User: How can a nanobody grip a surface where lysines and arginines are interspersed with nonpolar side chains? The target is a polymerase nucleotidyl transferase domain-containing protein from unclassified Candidatus Micrarchaeota.

Target: MASKADLSIARKFKSELAKRIPLTKMILFGSRAHGKSGKESDFDFIIVSPKFKKMEWCDRSIRLYDCWKPLIPIDMLCYDPDEFEKYKKSLSTVKQAVEQGIVV

Starting nanobody: EVQLVESGGGLVQPGGSLRLSCAASGFTSSDYLDSWVRQAPGKGLEWVSYISSDGSSINYADSVKGRFTISRDNSKNTLYLQMNSLRAEDTASYYCARYVLGSIDDDVWGQGTLVTVSS

Expert: It has to cover nonpolar surface while leaving charges paired or hydrated. All structures and outcomes here are computed, with no measured affinities behind them. Numbering is sequential along each chain, not by an antibody scheme. Each mutant is built on and compared with the reference, the best design so far.

User: In the binder's CDR3, S103 makes a backbone hydrogen bond to target K51, and I104 touches target M55 and R63. What do S103T and I104F do?

Expert: The pair is predicted to be beneficial and becomes the reference. T103 keeps the bond, F104 additionally reaches target K51 and L64, and binder L45 gains a backbone hydrogen bond to target S15. Broader packing may help, though neither substitution is isolated.

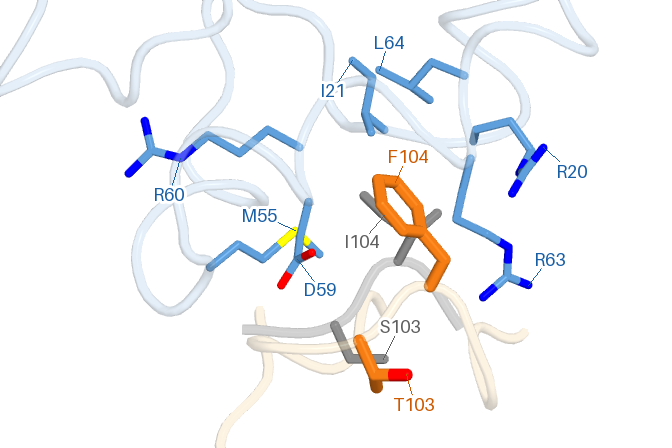
I104F and S103T, with old side chains gray, new ones orange, and target residues including M55, R63 and L64 blue. Dashes in these pictures mark polar contacts in a single prediction; the discussion ignores those that don't recur across predictions.

User: CDR2's Y50 rests on target T24 and P50, and CDR3's Y99 on target R20, I21, P22 and K51. What about Y50V with Y99M?

Expert: The predicted effect is strongly negative. No reliable pose emerges, so blaming lost aromatic packing is only an inference.

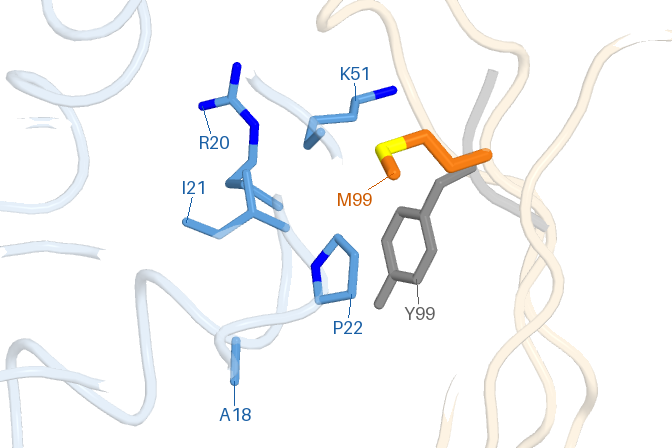
Y99M overlaid on the earlier pose, near target I21, P22 and K51.

User: F104 touches target K51, M55, R63 and L64, while binder D105 forms a salt bridge with that arginine. And F104V with D105L?

Expert: They are expected to reduce affinity greatly. The binder cannot be placed with confidence; losing a ring and a charge together may be responsible.

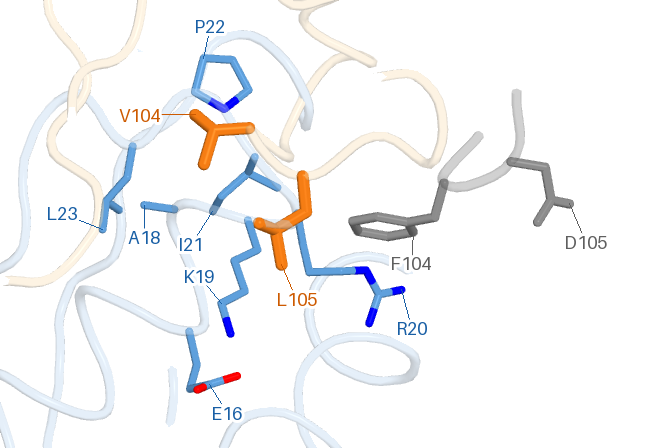
F104V and D105L overlaid on the earlier pose, with target K19, R20 and I21.

User: What if F104W enlarges the ring against those same four residues?

Expert: This is expected to enhance affinity and is carried forward. W104 keeps those contacts, adds target I21, F52 and R60, and hydrogen-bonds to the target's D59 backbone, while binder Y99 loses target K51. The indole probably fills the site better and offers an NH donor that phenylalanine lacks.

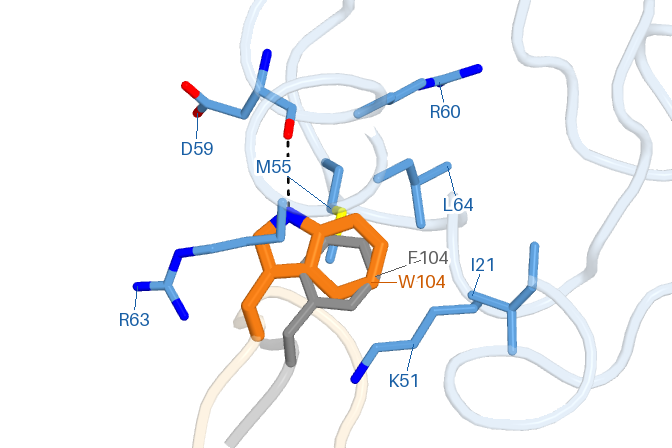
F104W among target I21, M55, D59, R60 and R63.

User: Y50 lies against target T24 and P50, and CDR3's L101 only grazes target P50, K51, K53 and K54. How do Y50L and L101Q fare?

Expert: They are predicted to be strongly deleterious. Q101 hydrogen-bonds to the target's P50 backbone, but L50 loses target T24, possibly the greater cost.

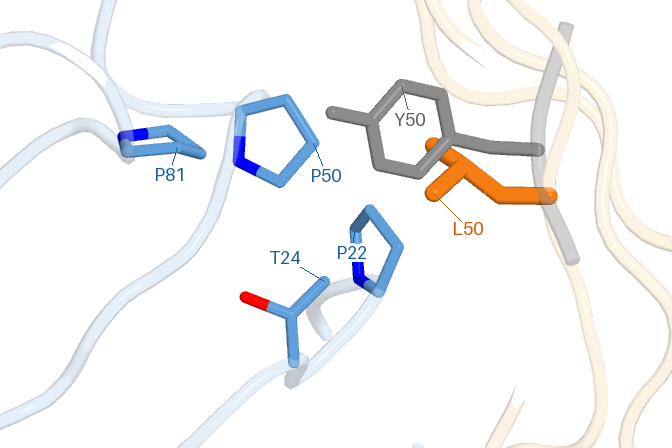
Y50L beside target T24 and P50.

User: CDR2's S57 has no persistent contact, and Y99 touches target R20, I21 and P22. What follows from S57D with Y99F?

Expert: The predicted effect is positive, making this mutant the reference. D57 forms a salt bridge with target K53, and F99 retains target I21 and P22. The charge pair is a plausible reason, but the substitutions' contributions cannot be separated.

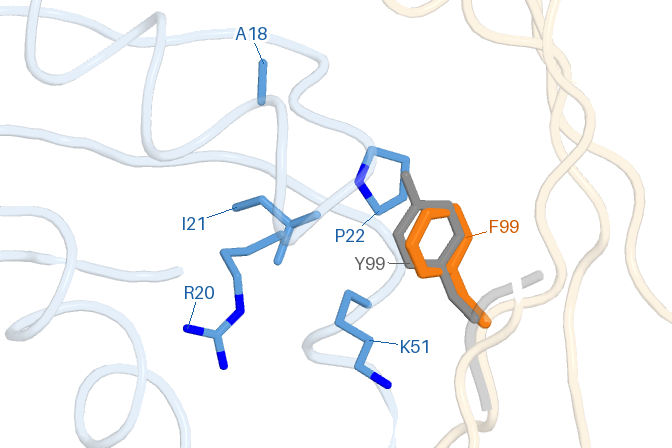
Y99F near target R20, I21 and P22.

User: F99 covers target I21 and P22, and W104 fills the site around target M55 and R63. What about F99Y with W104V?

Expert: A large reduction in affinity is expected. Y99 keeps both contacts, whereas V104 makes only a backbone hydrogen bond to target R63, which suggests the missing indole is the problem.

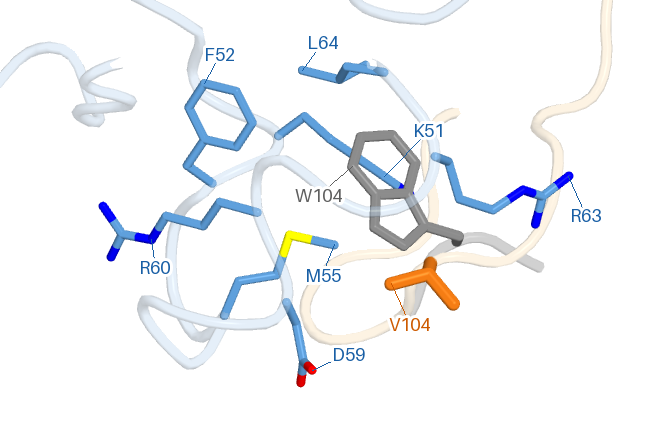
W104V near target M55, R63 and L64.

User: With F99 on target I21 and P22, and CDR3's G102 skimming target K53, K54 and M55, what do F99I and G102L do?

Expert: Together they are predicted to be highly deleterious, and the pose is uncertain. Ring loss or crowding at the former glycine could contribute.

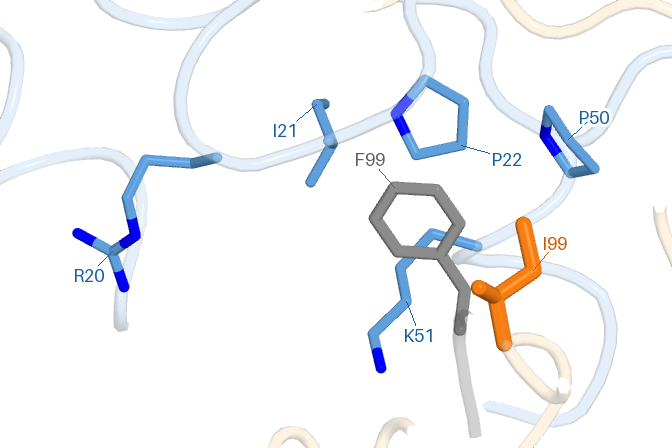
F99I with target I21, P22 and K51.

User: And W104V alone, replacing the ring that touches seven target side chains or backbones around M55?

Expert: Its predicted effect is strongly negative. V104 holds no lasting contact, probably because valine is too short to span the site.

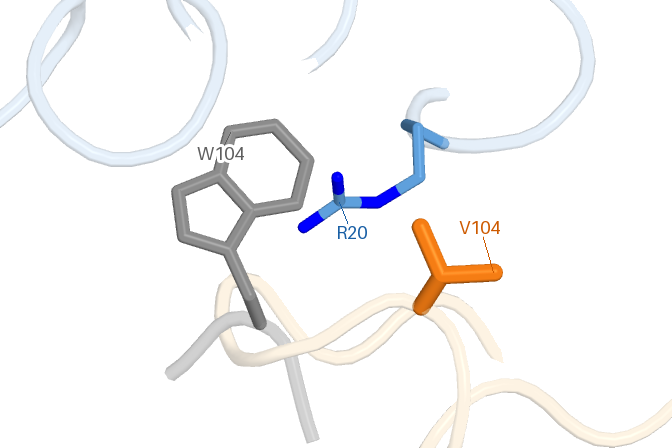
W104V with target R20, the old binder overlaid on the new pose.

User: How does Y50I do where tyrosine meets target T24 and P50?

Expert: It is expected to reduce affinity sharply. I50 keeps target P50 but trades T24 for P22. A branched aliphatic chain seems a poor substitute for the flat ring.

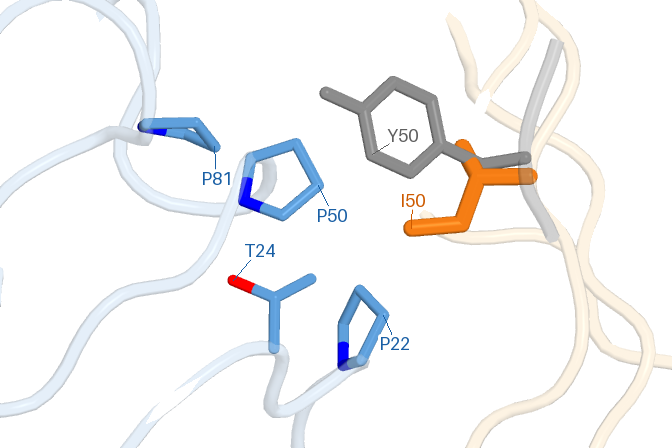
Y50I near target P22, T24 and P50.

User: CDR1's S35 just brushes target P22. What about S35W?

Expert: It is predicted to be deleterious. W35 lies against target I21 and P22, and binder G102 gains a backbone-to-backbone hydrogen bond with target K53. These added contacts do not explain the loss.

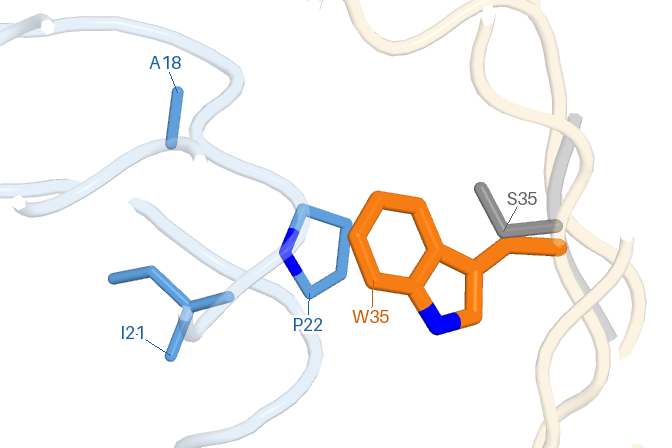
S35W beside target A18, I21 and P22.

User: W104 has its broad packing and its bond to target D59. What happens with W104I?

Expert: Restoring the starting residue has a large negative predicted effect. I104 touches target R20, M55, R63 and L64, and binder F99 also picks up R20. That apparently cannot replace the indole's wider coverage and hydrogen bond.

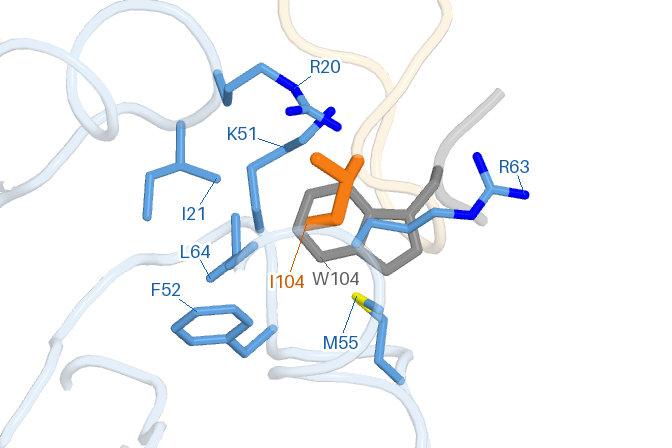
W104I among target R20, M55, R63 and L64.

User: Suppose Y50W and W104H change both rings, one on target T24 and P50, the other by target M55 and D59?

Expert: The mutant is predicted to be strongly deleterious. W50 loses target T24. H104 hydrogen-bonds to the target's D59 and R60 backbones but packs against only M55, R63 and L64. Reduced packing at either position could outweigh the extra bond.

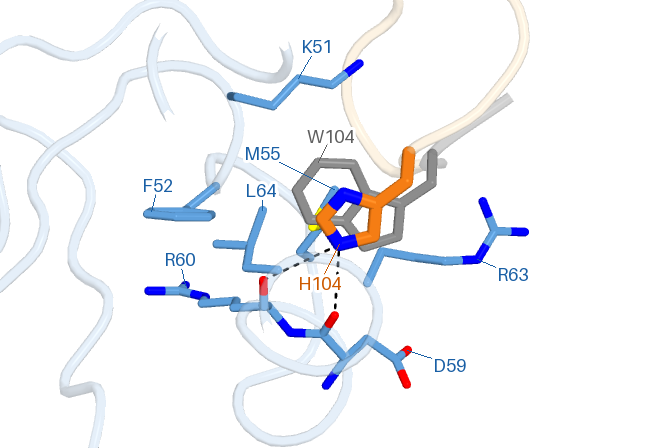
W104H near target M55, D59, R60 and R63.

User: D105 pairs with target R63. What does D105N do?

Expert: It is predicted to be neutral, and the reference keeps D105. N105 hardly contacts that arginine, suggesting the salt bridge adds little net benefit.

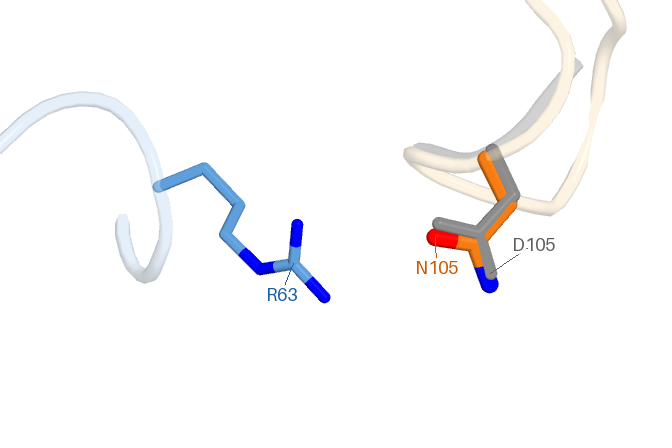
D105N beside target R63.

User: What about Y50L by itself, at the contact with target T24 and P50?

Expert: Affinity is expected to fall greatly. L50 retains only target P50, so the earlier loss with L101Q needs no contribution from glutamine to explain it.

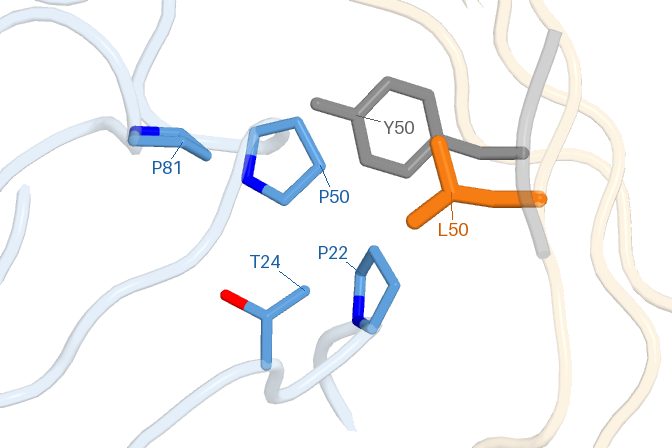
Y50L with target P22, T24 and P50.

User: Y50 sits on those same two residues, and D57 pairs with target K53. How about Y50F with D57E?

Expert: The predicted effect is negative. F50 keeps both contacts, and E57 keeps the salt bridge but approaches target D82. Charge repulsion or the missing hydroxyl may be responsible.

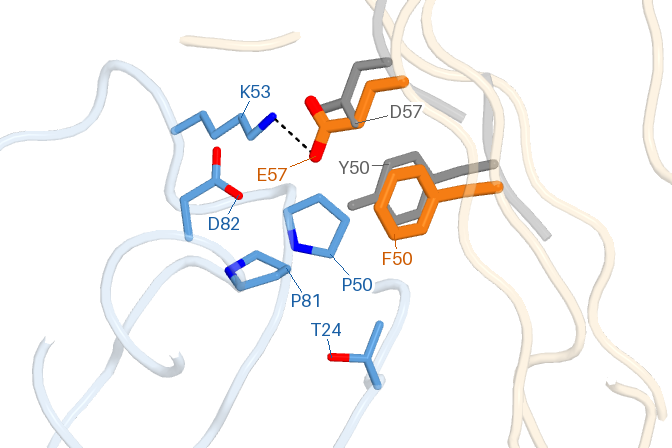
Y50F and D57E near target T24, P50, K53 and D82.

User: And Y50P with F99W, where the old rings touch target T24 and P50, and I21 and P22, respectively?

Expert: This pair is expected to reduce affinity greatly. The new proline touches only target P50, and W99 exchanges target I21 for K51. Binder W47 leaves target T24, gaining packing and a hydrogen bond to the backbone at I21. Uncovering T24 may matter, as may proline's backbone constraint.

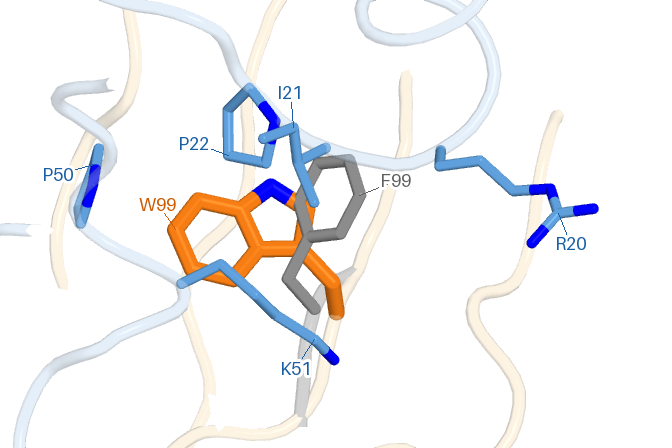
F99W near target I21, P22 and K51.

User: Which design comes out best overall?

Expert: The one carrying S57D, Y99F, S103T and I104W, predicted to bind far better than the start, with a confidently modelled interface.

Its sequence: EVQLVESGGGLVQPGGSLRLSCAASGFTSSDYLDSWVRQAPGKGLEWVSYISSDGSDINYADSVKGRFTISRDNSKNTLYLQMNSLRAEDTASYYCARFVLGTWDDDVWGQGTLVTVSS

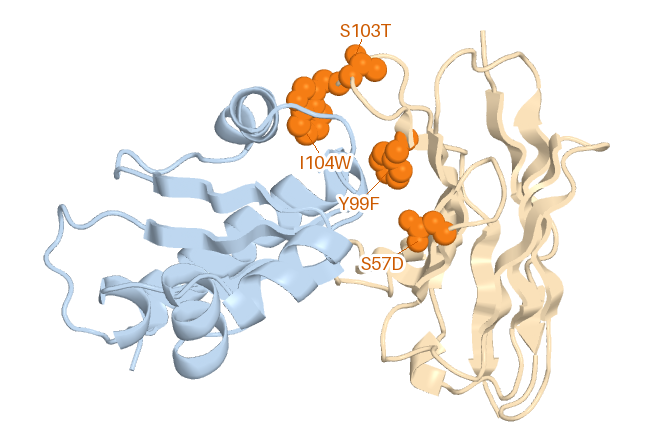
The whole final complex, target pale blue and binder pale orange, with side chains that differ from the start as orange spheres.

User: What does this target want from a binder?

Expert: The predictions favor tryptophan at binder position 104, packing broadly and bonding to the target's D59 backbone, and tyrosine at 50, spanning target T24 and P50. Phenylalanine at 99, over target I21 and P22, and aspartate at 57, facing target K53, are favored as a pair.

Binder D31 and D107 pair with target K54 and K51, while binder L33, L45, W47 and W109 add packing, though their importance is untested. The charge at 105 appears dispensable.

The predictions argue against smaller side chains at 104, aliphatic ones at 50, and tryptophan at 35. Less certainly, they also discourage losing the ring at 99 or lengthening the acid at 57 toward target D82.